# Mutating a nanobody against gamma-crystallin N

The target is gamma-crystallin N from Euteleostomi: MNRVNSIRVESGAWVCFDHPDFRGQQFILEHGDYPDFFRWNSHSDHMGSCRPVGMHGEHFRLEIFEGCNFTGQCLEFLEDCPFLQSRGWAKNCINAIKVYGDGAWVLYEEPNYRGRMYVVERGDFRSFSDWEAHSARVQSLRRVVNFF

The starting nanobody, numbered sequentially rather than by an antibody scheme, is: QVQLVESGGGVVQPGRSLRLSCAASGSISSIIIMGWYRQAPGKQRELVASISIPSGTPNYADSVKGRFTISRDNSKNTMYLQMNSLKPEDTAVYYCYAFTISDLGGGALELGDYWGQGTQVTVSS

Computed backbone of the complex, before any changes:
């Protein structure tokens, strides 16, 4: 499994990692075909581990915070956002997150769902290390499609 | 192709125990995670417990930690859920689940999941 050029997802949603034990760069895989997985994964043509996304509901709610430990300005999302600044978020980063409901979210470092990605499930994320990110950089976010 | 057949459901009083079984057949070598989900009427299907086949590491929902134990008999391709100290809130249809990865050759993988038909667990107060 160290060399993966293409992936087909029959149902559900999965988060895959480029190292064992669910560590390293994350890649969300949803229903469909990924015929050139290397291009989808801008840094690697392999993955070391995968797990299913456990949340599969339709009630999506996410709060993002300017400061760690849920401080400063906050903004609520109930649907996808291709560019945080379009919602009045003046920065290119997020320092804390609360995920509610029964649907999971994908965070992206670049606008329009591009760049490094991180899957977050229900819980409190007091700093970017809590979603295992390399930095606080986030400029777009969207809902996980967990089709069964 | 993986087929999953659950058994062991039933009606029990609060505080009692049940043991669910899930027998797997077919392309079982492709299974890398097995688990149990449950769905109560009017609610979303939720993870109860899972077990990684390569490592044997279990994972539990907070609501069942300390009461439920997942295990697997490698020689029989059977997964178990021991449910102790049952509560009315545990009433649901319980589904066996398997996550598969199939190597298609040439660097291609196929990810999929399989579900059992479900077994009813009812904890009457």

All structures and binding outcomes here are computed predictions, and experiments might show something different.

## Round 1: E110Y

In the binder's CDR3, E110 forms a salt bridge with target R8 and lies against the like-charged target E10. The E110Y variant is expected to bind less tightly than the starting design, which remains the current lead. The variant cannot be placed reliably on the target, so its contacts are unknown. A rigid aromatic ring may suit this charged patch poorly.

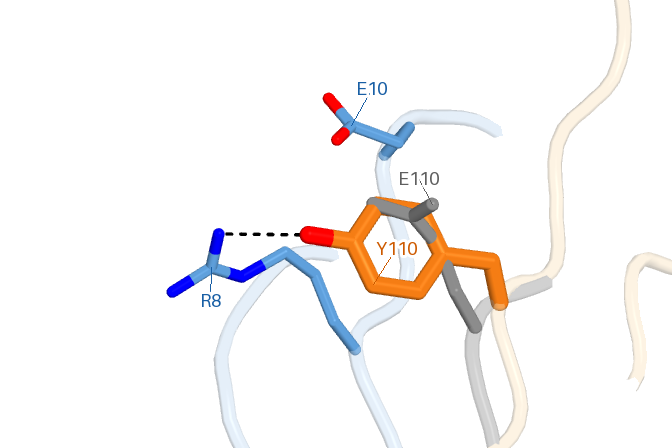
E110Y beside target R8 and E10, with the old side chain gray, the new one orange and target residues blue. Throughout, dashed lines are the polar contacts of just the one model drawn; the description keeps to bonds found in a majority of the models.

## Round 2: G112R

G112 in CDR3 only grazes target E10 and W14. G112R is predicted to benefit binding, and it is carried forward. The arginine rests against target E10, and binder R45 gains contact with target F148, although binder E110 loses its salt bridge to target R8. A positive side chain probably complements the acidic E10.

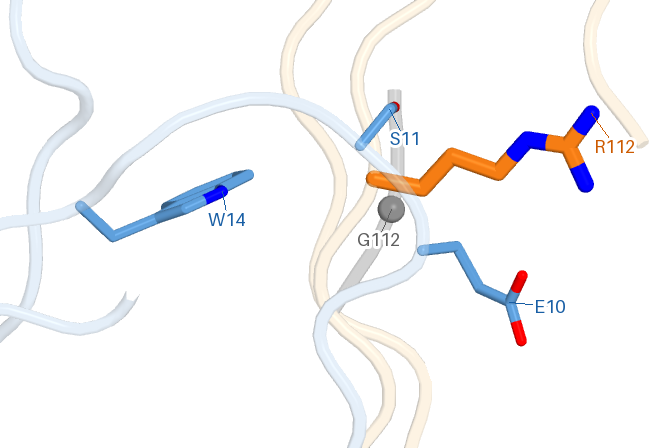
G112R with target E10, S11 and W14.

## Round 3: L111K

L111 in CDR3 touches target W14, while its backbone hydrogen-bonds to the backbone of target R8 and E10. With L111K introduced, predicted affinity falls sharply, and the leucine stays. No dependable model of the complex emerges. The likely cost is that of putting a charged amine in a hydrophobic site.

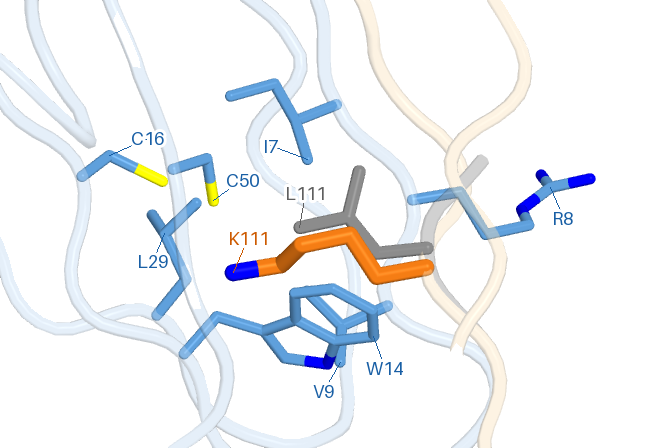
L111K laid onto the earlier design's pose, among target I7, V9, W14, L29 and C50.

## Round 4: F99Y

The ring of F99 in CDR3 sits against target W14 and P52. F99Y makes modelled binding stronger and joins the current lead. Tyrosine keeps both contacts and adds a hydrogen bond to target H56. That bond plausibly outweighs losses elsewhere: binder Q44 parts from target H59 and D102, and binder D113 fits less closely against target S11.

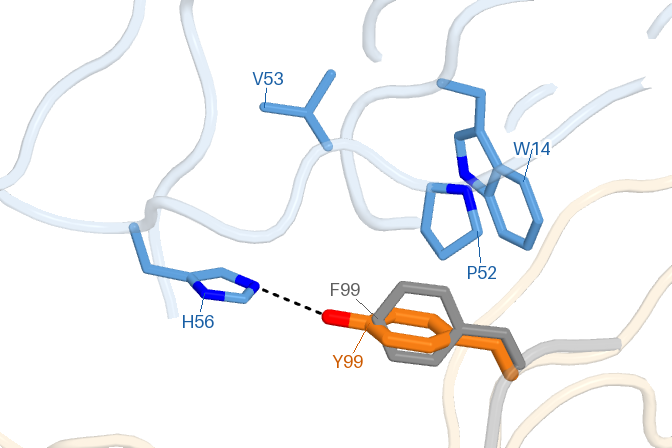
F99Y with target W14, P52, V53 and H56.

## Round 5: I32F

I32 in CDR1 makes only glancing contact with target W14, C50 and P52. Predicted affinity after I32F stands below that of the current lead, so the mutation is dropped. Phenylalanine reaches W14 and P52, but binder I101 loses contact with target C50. The larger ring may gain its place by disturbing neighbouring packing.

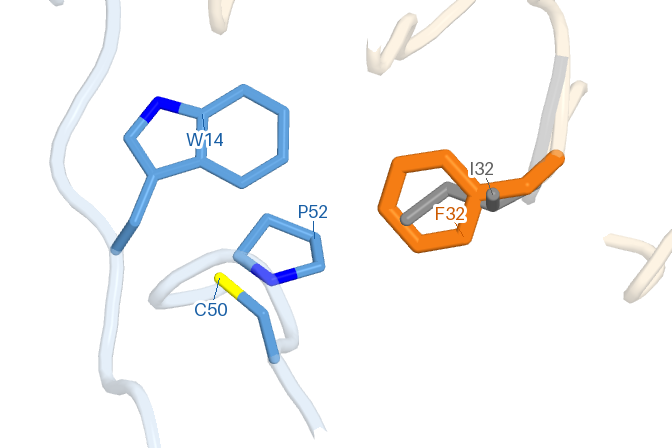
I32F with target W14, C50 and P52.

## Round 6: G106T

G106 in CDR3 hydrogen-bonds through its backbone to target N5. Relative to the current lead, G106T makes the predicted interaction much weaker, and glycine is retained. The bound arrangement is too uncertain to interpret. One possibility is that the loop needs a backbone shape that glycine adopts easily and a β-branched threonine resists.

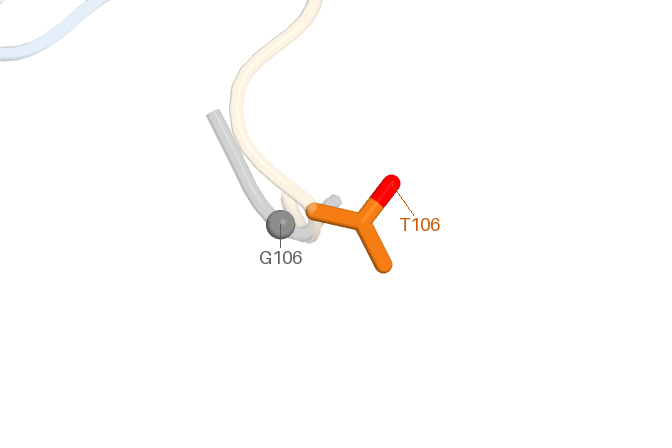
G106T laid onto the earlier design's pose, with no target residue near enough to be drawn.

## Round 7: I32F and L109P

I32 in CDR1 skims target W14, C50 and P52. L109 in CDR3 contacts target M1, V4 and M47 and pairs its backbone with target S6 and R8. The variant with I32F and L109P is expected to bind far less tightly than the current lead, and it is set aside.

It yields no trustworthy structure of the complex. Proline lacks a backbone NH, so it probably disrupts the strand pairing. However, I32F is already unfavorable alone, and the effect of L109P is not isolated.

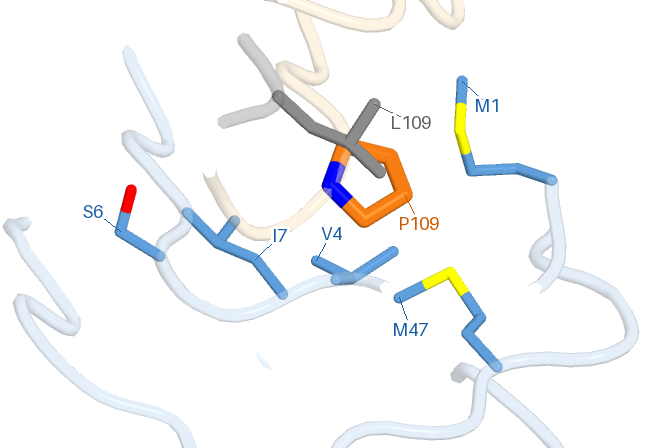
L109P laid onto the earlier design's pose, with target M1, V4, S6, I7 and M47.

## Round 8: G107H

G107 in CDR3 forms main-chain hydrogen bonds with target N5 and S6. G107H is predicted to be detrimental to binding and is not kept.

Histidine preserves those bonds, lies along target R3, V4 and N5, and hydrogen-bonds to the R3 backbone. Binder Q44 and D113 also regain contacts. However, binder G106 loses its bond to target N5, and binder I101 leaves target C50. Accommodating a side chain here may shift the loop at a cost the added contacts do not repay.

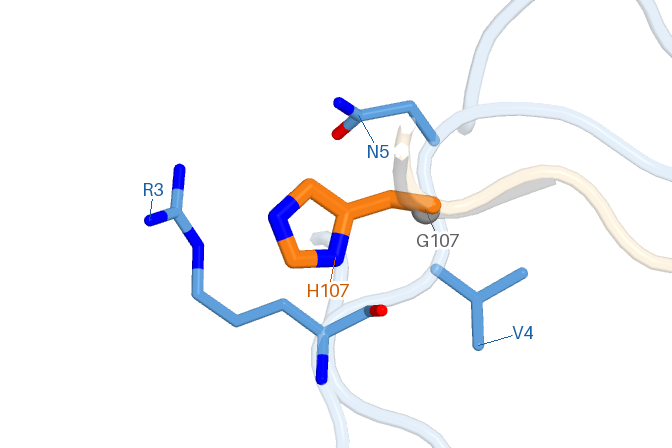
G107H with target R3, V4 and N5.

## Round 9: S52T, A108N and D113A

S52 in CDR2 has no lasting contact with the target. In CDR3, A108 brushes target N5 and S6, and D113 hydrogen-bonds to target S11 through both backbone and side chain. With S52T, A108N and D113A introduced, computed affinity rises, and all three enter the current lead.

N108 adds a hydrogen bond to target S6, A113 keeps the backbone bond to target S11, and T52 remains uninvolved. Binder L109 loses contact with target M47. The new bond may help, as may removing a negative charge, but no mutation can be credited individually.

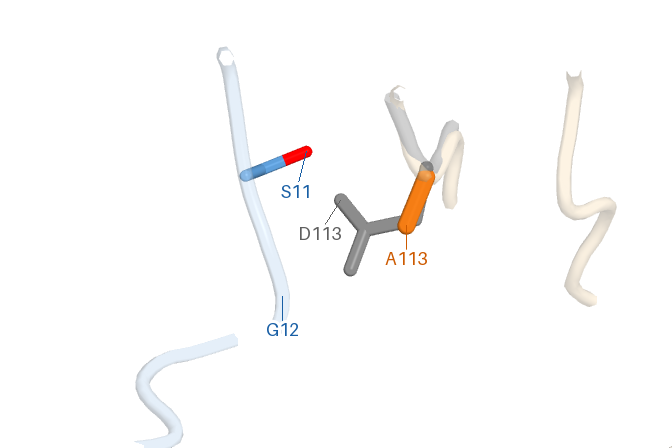
D113A with target S11 and G12.

## Round 10: Y99F and N108V

In CDR3, Y99 contacts target W14 and P52 and hydrogen-bonds to target H56, while N108 bonds to target S6. Together, Y99F and N108V make predicted binding weaker, and neither is kept.

F99 holds the ring contacts and reaches target F148, which binder R45 no longer touches. V108 scarcely meets S6. Both side-chain hydrogen bonds disappear, which suggests that at least one of these polar groups is useful.

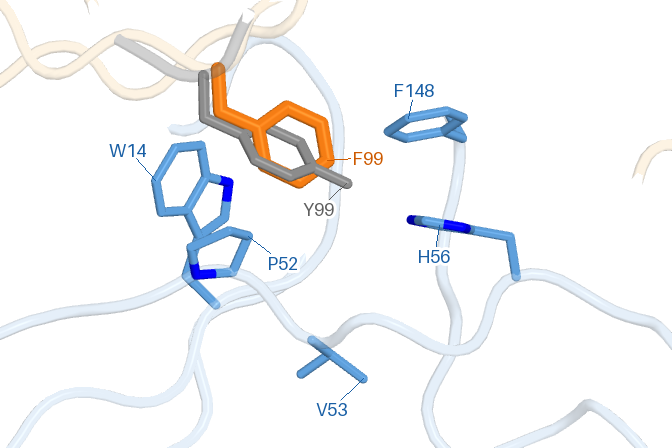
Y99F with target W14, P52, V53, H56 and F148.

## Round 11: G107P

The backbone of G107 in CDR3 pairs with target N5 and S6. Modelled affinity after G107P stands below that of the current lead, so glycine stays. The pairing persists, proline settles against target V4 and N5, and binder L109 regains target M47. These contacts do not explain the decline. Since histidine also fares worse, glycine's small size or flexibility may be what matters.

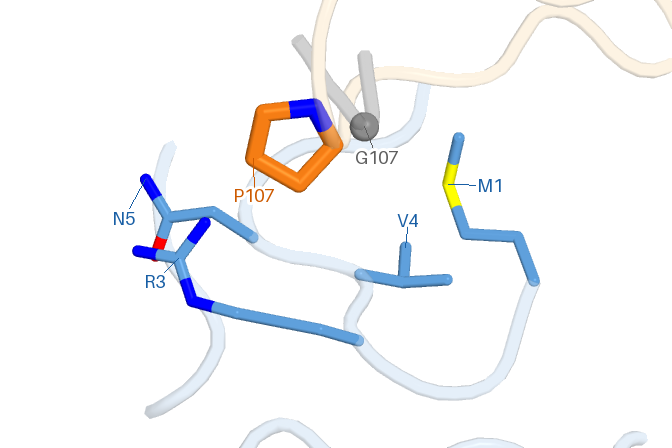
G107P with target M1, R3, V4 and N5.

## Round 12: I32L, Y99N and L109F

I32 in CDR1 lies at the fringe of target W14, C50 and P52. In CDR3, Y99 engages target W14, P52 and H56, while L109 touches target V4 and pairs with target S6 and R8. Relative to the current lead, I32L, Y99N and L109F make the computed interaction far weaker, and all are discarded.

L32 and N99 both contact W14 and P52, and F109 adds target M1 while keeping its pairing. The bond to H56 is gone, and binder I101 loses target W14 and C50. Removing the aromatic ring at 99 is a plausible cause, though the other mutations may contribute.

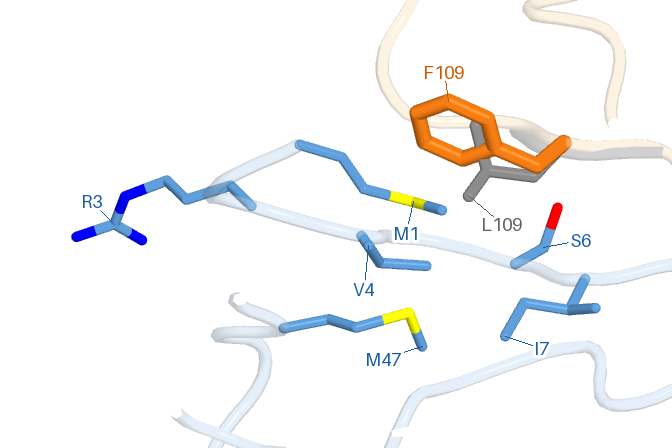
L109F with target M1, R3, V4, S6, I7 and M47.

## Round 13: S102L and E110R

In CDR3, S102 makes no consistent target contact, and E110 sits against the like-charged target E10. The variant with S102L and E110R is expected to bind more tightly, and it becomes the current lead.

L102 still has no steady partner. R110 contacts target E10 and R8, despite sharing the latter's charge. Binder R112 gains a salt bridge with E10 and binder L109 reaches target I7, while binder I101 loses target M1. Relief of repulsion around E10 is a reasonable explanation, but neither mutation is tested alone.

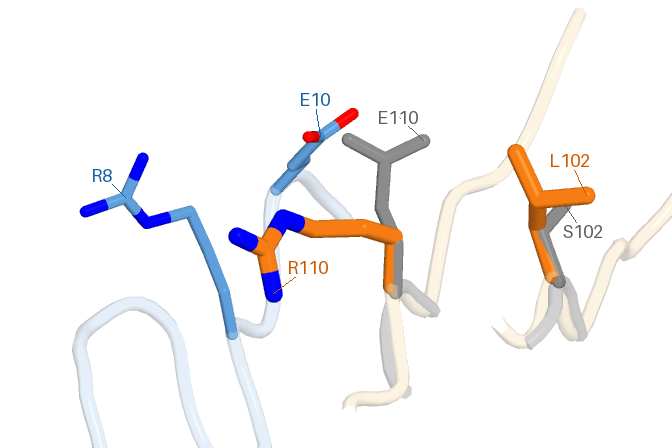
E110R and S102L, with target R8 and E10.

## Round 14: Y99I, T100S and G106D

Within CDR3, Y99 rests on target W14 and P52 and bonds to target H56. T100 and G106 lightly touch target W14 and N5, respectively. Applied together, Y99I, T100S and G106D are predicted to be highly detrimental, leaving the current lead unchanged.

I99 keeps W14 and P52 but cannot bond to H56, S100 stays marginal, and the D106 backbone bonds to N5. Binder I33 loses target P52, and binder N108 loses a hydrogen bond to N5. Losing either the tyrosine or the glycine could account for this, in line with earlier rounds.

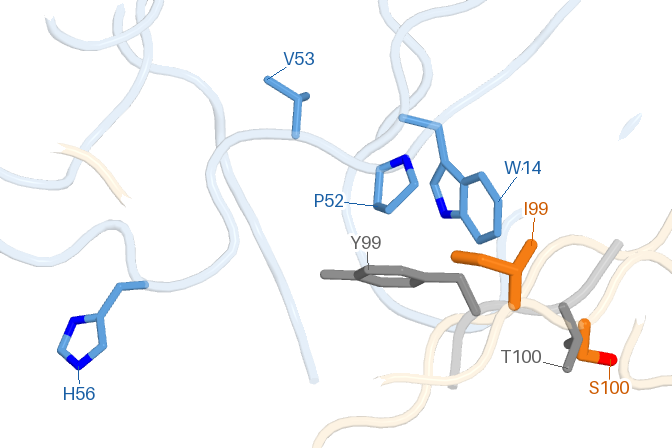
Y99I and T100S with target W14, P52, V53 and H56.

## Round 15: R112Y

R112 in CDR3 lies against target E10 and forms a salt bridge with it. With R112Y introduced, predicted affinity falls, so arginine is retained. Tyrosine still touches E10, and binder L111 gains a backbone bond with target S11, but the salt bridge vanishes and binder R110 loses its packing against E10. Charge therefore seems to matter here beyond simply filling space.

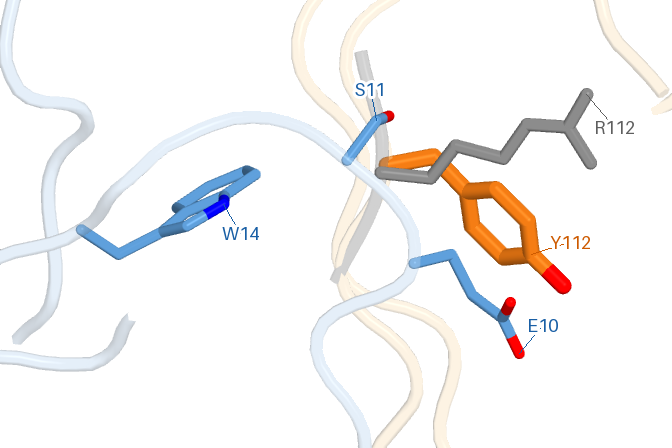
R112Y with target E10, S11 and W14.

## Round 16: Y99Q, T100S and L111R

In CDR3, Y99 meets target W14, P52 and H56, and T100 just reaches W14. L111 nestles against target I7, V9 and W14 while pairing with the backbone of target R8 and E10. Y99Q, T100S and L111R make modelled binding much weaker, and none is adopted.

No binding geometry can be assigned with confidence. As with L111K, a charge in the hydrophobic site is a likely problem, although its effect cannot be separated from the other changes.

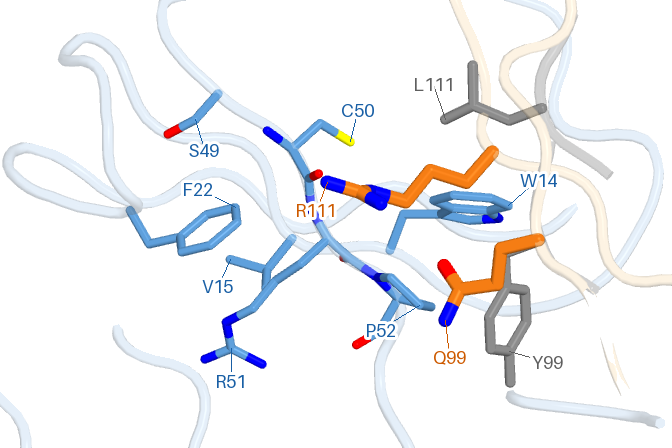
L111R and Y99Q laid onto the earlier design's pose, with target residues including W14, F22, C50 and P52.

## The final design and what the target favors

The best design comes from round 13 and carries S52T, F99Y, S102L, A108N, E110R, G112R and D113A. It is predicted to bind far better than the starting nanobody, with moderate confidence in the modelled interface.

Its sequence is: QVQLVESGGGVVQPGRSLRLSCAASGSISSIIIMGWYRQAPGKQRELVASITIPSGTPNYADSVKGRFTISRDNSKNTMYLQMNSLKPEDTAVYYCYAYTILDLGGGNLRLRAYWGQGTQVTVSS

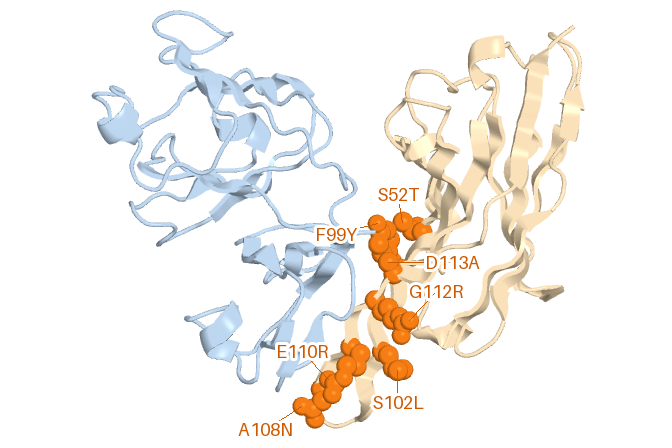
The final complex, with the target pale blue, the binder pale orange and side chains that differ from the start as orange spheres.

The predictions favor a CDR3 that runs alongside the target as an extra strand, with binder G107, L109 and L111 bonding to the target backbone between N5 and E10. Leucines suit the hydrophobic side of this pairing: L109 meets target V4, I7 and M47, and L111 meets target I7, V9 and W14.

At binder position 99, tyrosine is preferred, offering a ring to target W14 and P52 and a hydroxyl to target H56. Binder I33 and I101 extend that packing, while framework Y37, Q44, R45 and W115 cover target H56, D102 and F148. Near target E10, the predictions favor arginine at binder position 112. Arginine at 110 and a hydrogen-bonding asparagine at 108 also look useful, though their support comes only from combined mutations.

The models argue against a positive charge at binder position 111, replacing the glycines at 106 and 107, aromatic rings at 32, 110 or 112, and probably proline at 109. Extra contacts alone do not ensure better predicted binding, and the favored designs keep the strand pairing and hydrophobic packing while adding well-matched polar interactions around them.